# A nanobody against LSm8: design review

The target is the U6 snRNA-associated Sm-like protein LSm8 from leotiomyceta, and the binder is a nanobody (VHH). All structures and binding outcomes here are computed, and none comes from an experiment.

Target sequence: MSFIPVKEYLNSVVRVITIDGRTYQGVLTAIDNQTNLVLTSTEERTIQPAESDAENKLEPMGVFIIRGDLVLMCGLVDEEMDASIDWMKVKGGPIESTKHT

Starting design: QVQLVESGGGMVQPGGSLRLSCAASGFTFSEAIMSWVRRAPGKGPEWVSTILQNEDLTYYADSVKGRFTISRDNAKNTLYLQMNSLKPEDTALYYCARAPPISRIEDGYDYWGQGTQVTVSS

In silico complex, binder last:
């Protein structure tokens, strides 16, 4: 678990993993002391495991609210690396292209 | 059960002001993310403003930014919307809405009030 306060990611593109395993990516536009998040230009990413025949999905969500107690992970996106990846073809975990800090 | 009751609507001239209130009951108001949503005649719902559980964190639609102020009083279980510099295009039925923990701001609300009418006309 990262100890960098998520509030330092304000106005940056972040990727959020919720406790139910869903992945959202967008600009962190607002955050409070309880880590409730408002994301803009948000995309839900459904990335299939390697053994699955199902297709990946990248679904635009617009402005999205995530209550802080449902956030498992929030990381900064390396936008250049993220843009270089064909997310429709990737299999496995959702944290590829986030910056390590 | 969850109840949201809006009040404070009315008829006002362009440039005028109104303050809307929403009385909440049946849930822990201080833990809820709350929004104002409006529906103009013949249109679908339009998100206006959201306030997080922390009273200091607010977010507004571009069409109302700088004119409207959302606030809450957690001790009184009440949500407010101060509307200044009102325009005819602000005419709508205004709803107090509760957002579920993970939601699209446009349409992701689990409870609504019955609305209070705001009419801006000369």
């Amino acid at each position: 678990m990262s100890f960098i306060p998520v509030k330092e990611y304000l106005n940056s593109v972040v990727r959020v993993i919720t406790i139910d395993g869903r992945t959202y990516q967008g600009v962190l536009t607002a955050i409070d002391n309880q880590t409730n998040l408002v994301l803009t230009s948000t995309e839900e990413r459904t990335i299939q495991p390697a053994e699955s025949d199902a297709e990946n999905k990248l679904e635009p969500m617009g402005v999205f609210i995530i209550r802080g107690d449902l956030v498992l992970m929030c990381g900064l996106v390396d936008e250049e690396m993220d843009a270089s990846i064909d997310w429709m073809k990737v299999k496995g975990g959702p944290i590829e292209s986030t910056k390590h800090t | 059960q969850v109840q949201l009751v809006e009040s404070g609507g009315g008829m006002v001239q362009p440039g005028g002001s109104l303050r809307l209130s929403c009385a909440a009951s049946g849930f822990t108001f201080s833990e809820a993310i709350m929004s104002w949503v409006r529906r103009a005649p013949g249109k679908g719902p339009e998100w206006v403003s959201t306030i997080l559980q922390n009273e200091d964190l607010t977010y507004y639609a571009d069409s109302v930014k700088g004119r409207f102020t959302i606030s809450r009083d957690n001790a009184k279980n009440t949500l407010y919307l101060q509307m200044n510099s009102l325009k005819p295009e602000d005419t709508a039925l205004y709803y107090c809405a509760r957002a579920p923990p993970i939601s699209r701001i446009e349409d992701g609300y689990d409870y609504w009030g019955q609305g209070t009418q705001v009419t801006v006309s000369s």

Numbering is sequential along each chain and follows no antibody scheme. In the starting model, CDR3 lies along a target strand, where the backbones of binder P101, S103 and I105 hydrogen-bond to those of target R67, I65 and V63. Binder I102 sits in a largely hydrophobic patch of target T18, Y24, F64, I66 and L70. CDR2 covers the surface around target D32, N36 and V38, while I33 of CDR1 rests on target I65.

Each step applies substitutions to the baseline, the best design so far.

## CDR2 and the surface around target I65

Step 1 is E55S/Y59L. Binder E55 has no steady contact, and Y59 lies against target T29 and V38. If this pair is made, binding is likely to be better, and it enters the baseline. S55 hydrogen-bonds to target D32, which binder N54 no longer touches, and L59 meets target V38 and I65. Removing an acid near D32 and fitting an aliphatic side chain to aliphatic neighbours may both help.

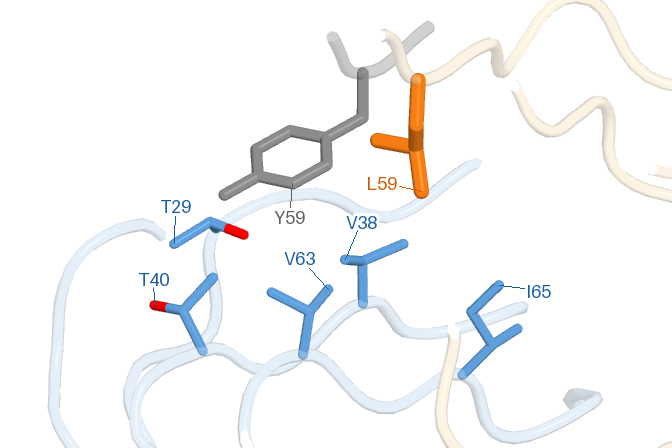
Y59L near target T29, V38 and I65, with the old side chain gray, the new one orange and target residues blue. Each close-up shows one of several predicted models, with close polar atoms joined by dashes; the text follows the consensus of the predictions, so the two can differ.

Step 2, I33L/L52H, changes two residues that lean on target I65, with L52 also touching target N36. Predicted engagement of the target wanes sharply, and the baseline stands. The variant cannot be placed with confidence, so it offers no contacts to interpret. A reshaped side chain at 33 or a polar ring at 52 may spoil the fit around I65.

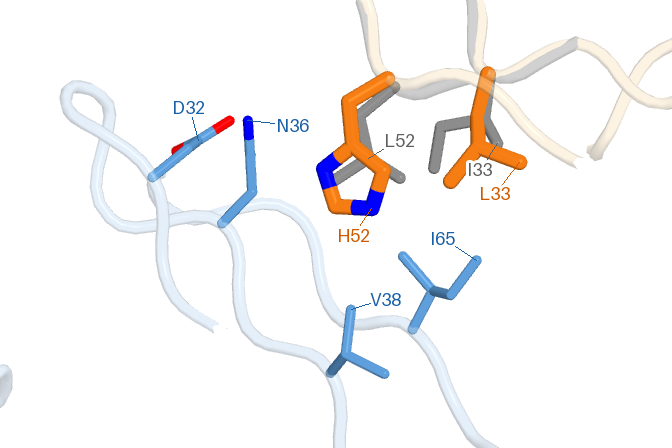
I33L/L52H laid onto the earlier design's pose, with target D32, N36, V38 and I65.

Step 3 is A99Q, at a CDR3 position with no steady target contact. Here is the call: predicted binding is up, and Q99 is carried forward. The glutamine only grazes target I65. Its length may fill space at the edge of the interface, but so light a contact does not fully explain the gain.

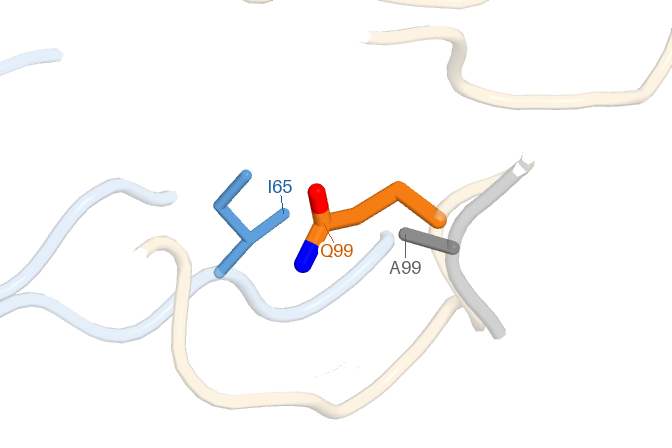
A99Q beside target I65.

Step 4 is I33V/N54I. Binder I33 rests on target I65, and N54 just reaches target Q34. With these substitutions, binding is likely to be poorer, so neither is kept. I54 settles against Q34, but V33 scarcely reaches I65, and binder Q53 loses contact with target R67. Thinner packing at 33 is a plausible cost, though the pair leaves the cause open.

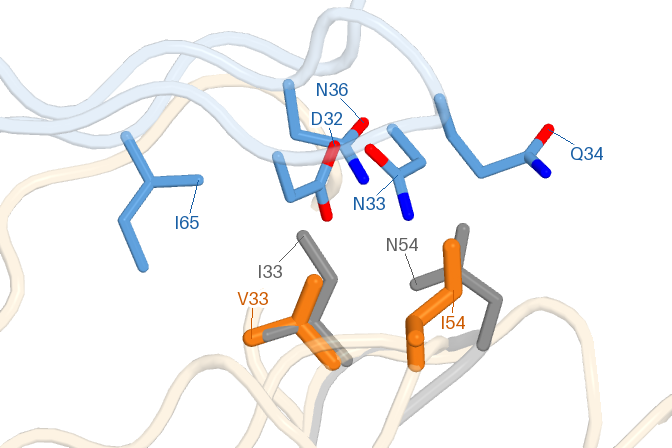
I33V/N54I with target Q34, N36 and I65.

Step 5, I33F/N54H, starts from the same contacts with target I65 and Q34. Modelled engagement intensifies, and this variant becomes the baseline. F33 spans target N36, I65 and R67, and H54 lies against Q34, although binder Q53 again leaves R67. The rings probably cover this surface more fully than the side chains they replace.

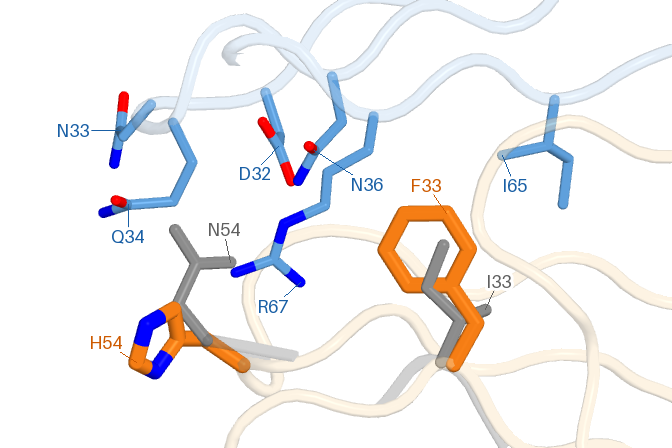
I33F/N54H with target Q34, N36, I65 and R67.

## The flanks: target Q34, V38 and M61

Step 6 is Q53E, replacing a glutamine that hydrogen-bonds to target N36. The computed call is that binding is flat, and Q53 stays. E53 keeps the hydrogen bond and forms a salt bridge with target R67, but also sits near the negative charge of target D32. Attraction and repulsion may cancel.

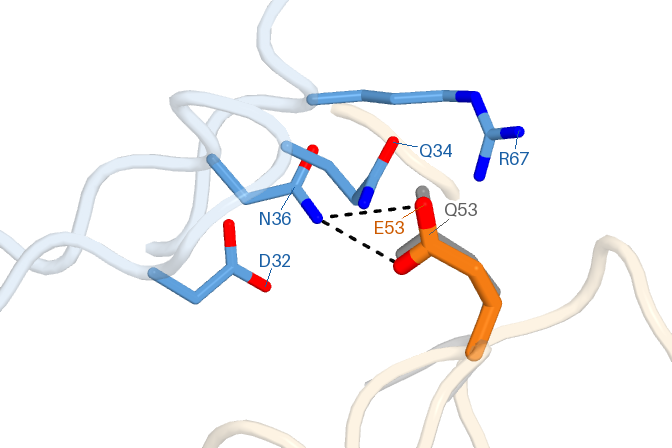
Q53E among target D32, Q34, N36 and R67.

Step 7 is R104P. The arginine lies across target M61 and F64 and hydrogen-bonds to the backbone of target P60. If proline takes its place, binding is likely to be comparable, and the baseline is unchanged. P104 keeps the packing without the hydrogen bond, suggesting that neither that bond nor the charge is essential.

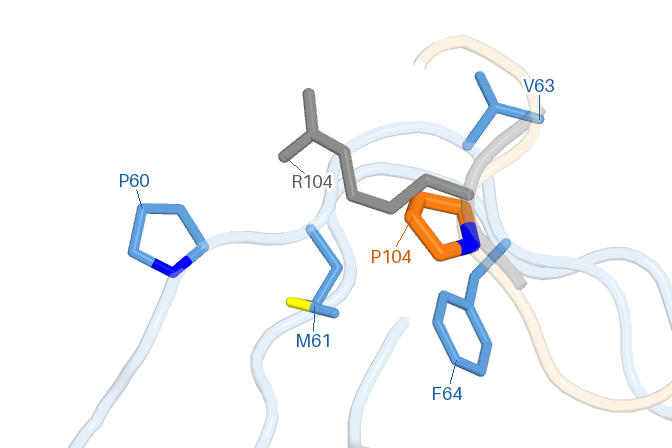
R104P beside target P60, M61 and F64.

Step 8 is F33I/L57F. Binder F33 covers target N36, I65 and R67, while L57 touches target A30 and D32. Predicted engagement wanes, and the pair is dropped. F57 adds contacts with target I31 and V38, but binder I33 retains only I65. Losing the ring at 33 may outweigh the wider contact at 57, or F57 may itself fit poorly.

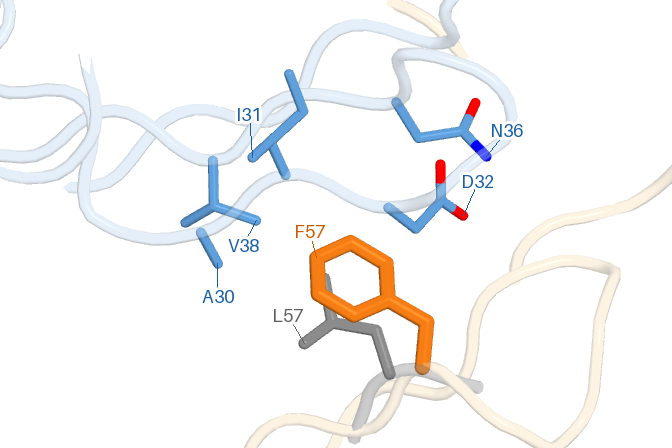
L57F with target A30, I31, D32 and V38.

Step 9 is Q53W/L59Y, where Q53 hydrogen-bonds to target N36 and L59 touches target V38. The prediction is that binding is far down, and the baseline holds. W53 lies against target Q34 and R67 without the hydrogen bond, and Y59 still meets V38. Binder L52 and H54 lose their contacts with target N36 and Q34, respectively. Tryptophan may crowd its CDR2 neighbours, though the tyrosine could share the blame.

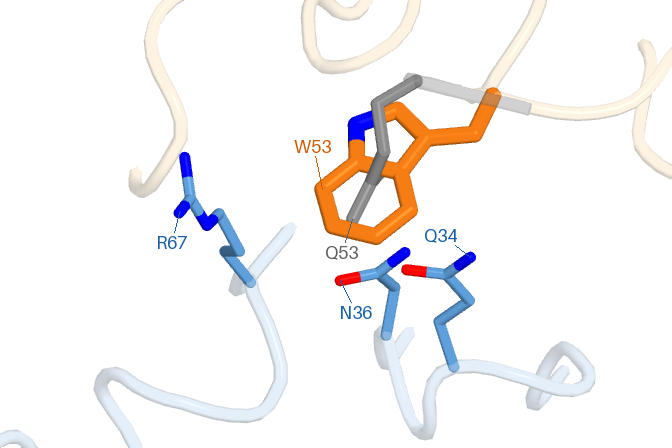
Q53W with target Q34, N36 and R67.

## The CDR3 strand and the loops beside it

Step 10 is S103R, at a residue whose backbone pairs with target I65. If this substitution is made, binding is likely to be much poorer, so serine stays. R103 keeps the pairing, while binder R104 loses its bond to target P60. That loss is tolerated in step 7, so the contacts do not explain the drop. A long, charged side chain may be hard to accommodate here.

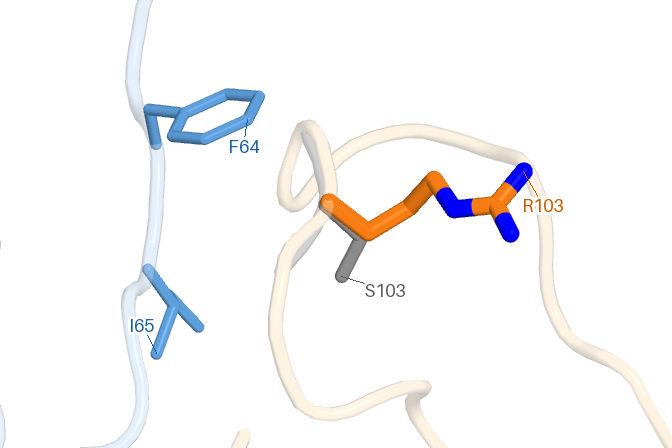
S103R beside target F64 and I65.

Step 11 is Q99N/S103A. Binder Q99 brushes target I65, and S103 pairs with its backbone. Engagement wanes in the model, and neither change is kept. N99 makes fuller contact with I65 and A103 preserves the pairing, but binder L52 loses I65 and R104 loses its bond to target P60. The serine hydroxyl or the longer glutamine may help shape the loop.

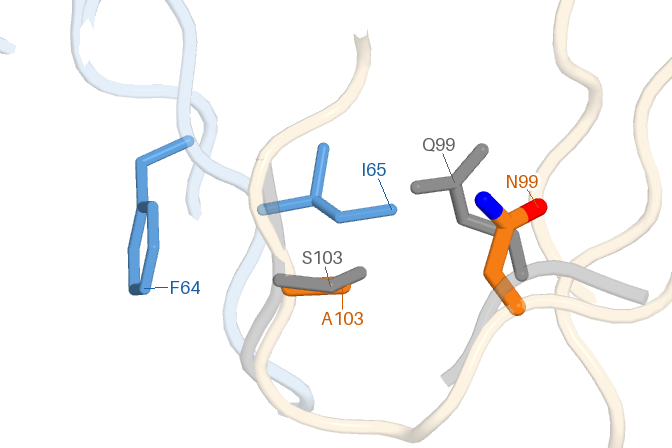
Q99N/S103A with target F64 and I65.

Step 12 is E31D/H54G. Binder E31 hydrogen-bonds through its backbone to target R67, and H54 rests on target Q34. Here the predicted call is flat, leaving the baseline as it is. D31 keeps the backbone bond. G54 hardly reaches Q34, but binder Q53 now touches and hydrogen-bonds to it, which may compensate for the missing ring.

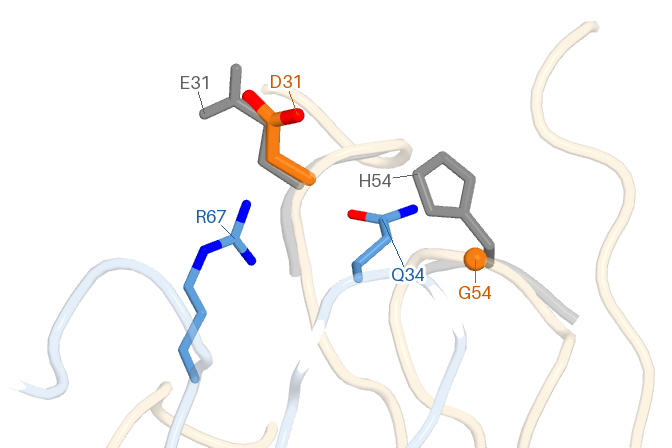
E31D/H54G with target Q34 and R67.

Step 13 is L59T/R104T. Binder L59 touches target V38, and R104 contacts target P60, M61 and F64. With both threonines in place, binding is expected to be poorer, and they are set aside. T59 has no steady contact, while T104 keeps M61 and F64 but not the bond to P60. Since proline is tolerated at 104, lost hydrophobic contact at 59 is the likelier cause.

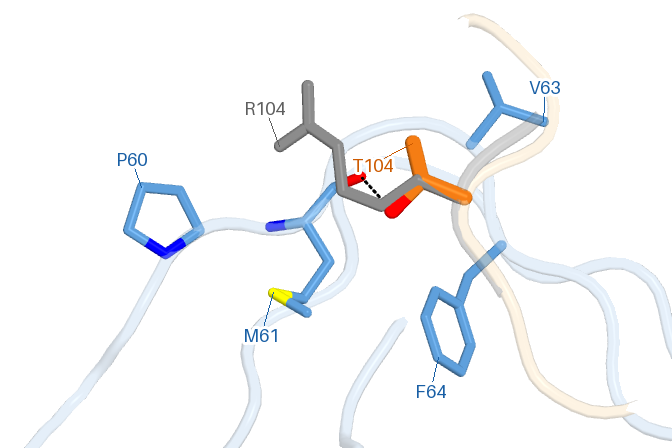
R104T beside target P60, M61 and F64.

Step 14, Q53M, replaces the amide that hydrogen-bonds to target N36. Computed engagement persists essentially unchanged, and the baseline keeps glutamine. M53 lies against target Q34 and R67, so packing by a flexible side chain may make up for the lost bond.

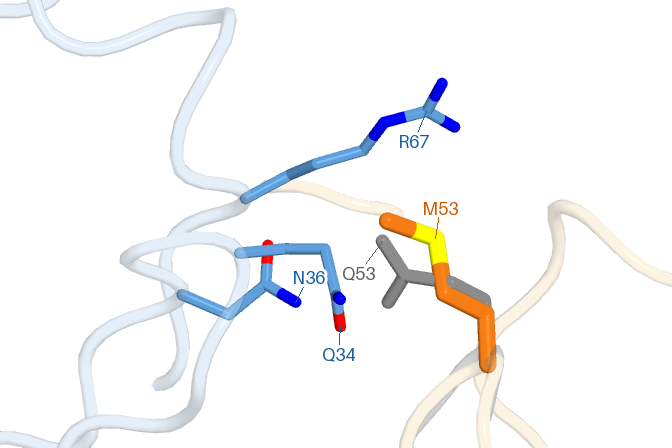
Q53M with target Q34, N36 and R67.

Step 15 is Q99A/S103G, at the residues that respectively brush target I65 and pair with its backbone. The call is that predicted binding is down, and the pair is not adopted. A99 has no steady contact, and G103 still pairs. Binder I102 trades target T18 for I66, and R104 loses its bond to target P60. Undoing step 3 probably contributes, and glycine may also loosen the strand.

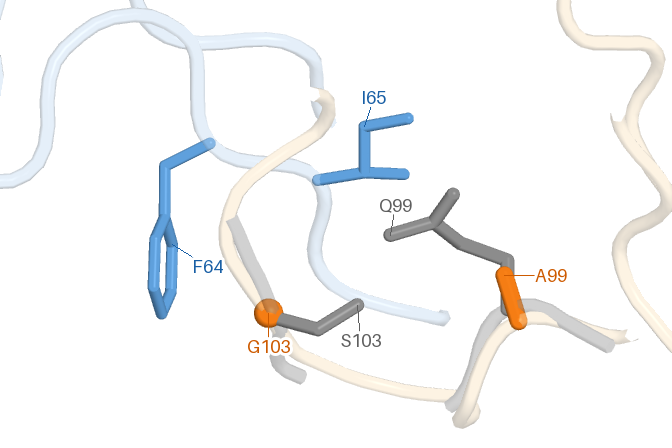
Q99A/S103G with target F64 and I65.

## CDR1 and the patch around target F64

Step 16 is F33I/I102L. Binder F33 spans target N36, I65 and R67, and I102 sits against target T18, Y24, F64 and L70. If both are changed, binding is likely to be poorer, so the baseline stays. Binder I33 touches only I65, and L102 exchanges target L70 for I66. Either shift could be responsible on this evidence alone.

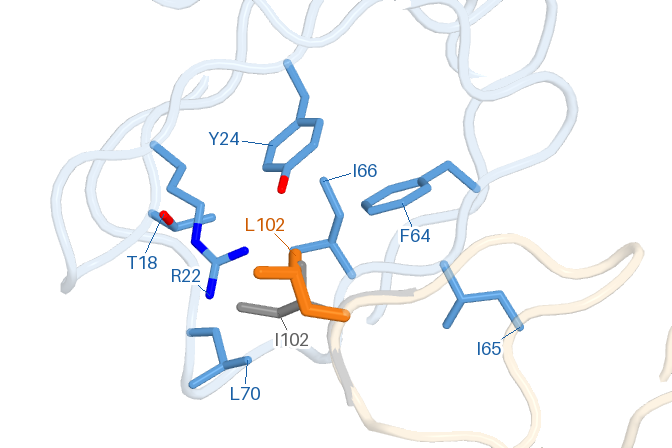
I102L among target T18, Y24, F64, I66 and L70.

Step 17 is H54S/I102L, with H54 starting on target Q34 and I102 in the same hydrophobic patch. Predicted engagement holds about level, and the variant is not carried forward. L102 makes the same exchange as before. S54 only skims Q34, while binder Q53 gains a hydrogen bond to it. Leucine appears acceptable at 102, which points to F33I as the main cost in step 16.

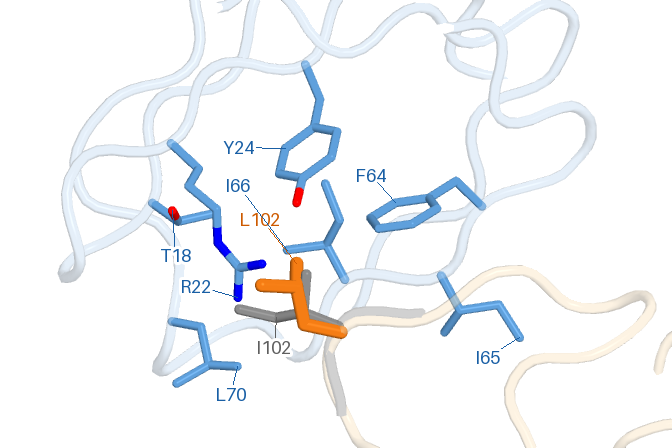
I102L with target T18, Y24, F64, I66 and L70.

Step 18 is F33I/I102G, replacing the ring over target N36, I65 and R67 and the side chain in the target's F64 patch. The modelled call is that binding is down, and both are discarded. Binder I33 reaches I65 and R67, but G102 merely grazes the patch, and binder P101 loses target L70. Emptying the patch is plausibly costly, though its effect cannot be separated from that of F33I.

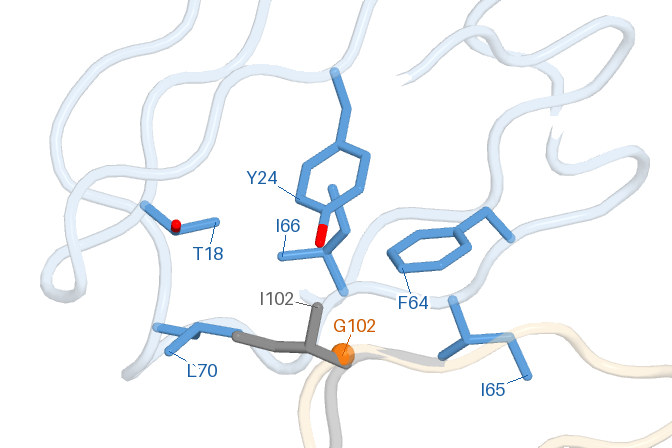
I102G among target T18, Y24, F64, I66 and L70.

Step 19 is E31D/F33I. The backbone of binder E31 bonds to target R67, and F33 covers target N36, I65 and R67. With this pair, binding is likely to be poorer, and the baseline is retained. D31 keeps its bond, but binder I33 touches only I65, and binder L52 loses that same residue. As E31D is tolerated in step 12, the missing ring is the likelier cause.

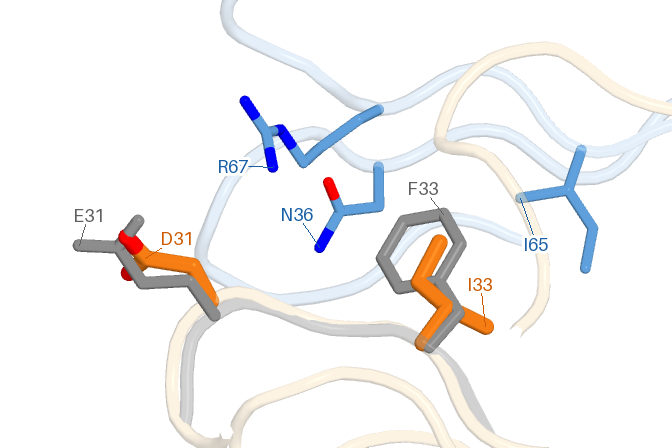
E31D/F33I with target N36, I65 and R67.

## The interface as a whole

The best design is the baseline set in step 5, carrying I33F/N54H/E55S/Y59L/A99Q. It is predicted to bind far better than the start, and its interface is modelled with confidence.

Final sequence: QVQLVESGGGMVQPGGSLRLSCAASGFTFSEAFMSWVRRAPGKGPEWVSTILQHSDLTLYADSVKGRFTISRDNAKNTLYLQMNSLKPEDTALYYCARQPPISRIEDGYDYWGQGTQVTVSS

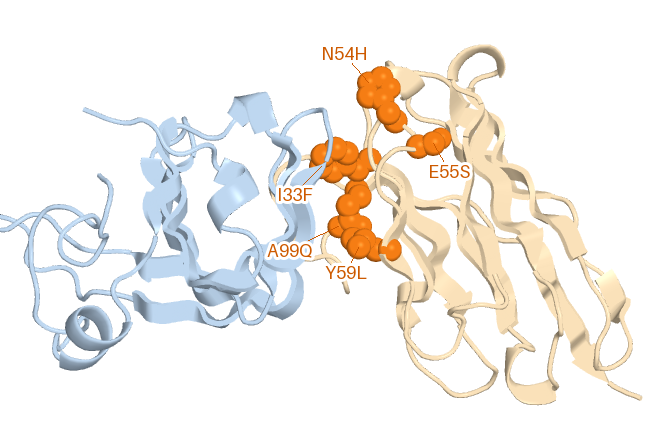
The final complex, with the target pale blue, the binder pale orange and side chains that differ from the start as orange spheres.

The predictions favor a CDR3 whose backbone at 101, 103 and 105 pairs with target R67, I65 and V63. Along that loop they favor glutamine at 99, serine at 103, and isoleucine or leucine at 102 to fill the patch around target Y24 and F64. Beside it, they favor phenylalanine at binder 33, spanning target N36, I65 and R67. Every return to isoleucine there fares worse, though always alongside another substitution. In CDR2, the favored combination has leucines at 52, 57 and 59 and serine at 55, near the acidic target D32.

Other binder positions look more permissive. Predicted binding changes little with glutamate or methionine at 53, proline at 104 or, in the pairs tried, aspartate at 31 and glycine or serine at 54. The predictions argue most strongly against arginine at 103 and the pairs I33L/L52H and Q53W/L59Y, and more tentatively against trimming the side chains at 59, 99, 102 or 103.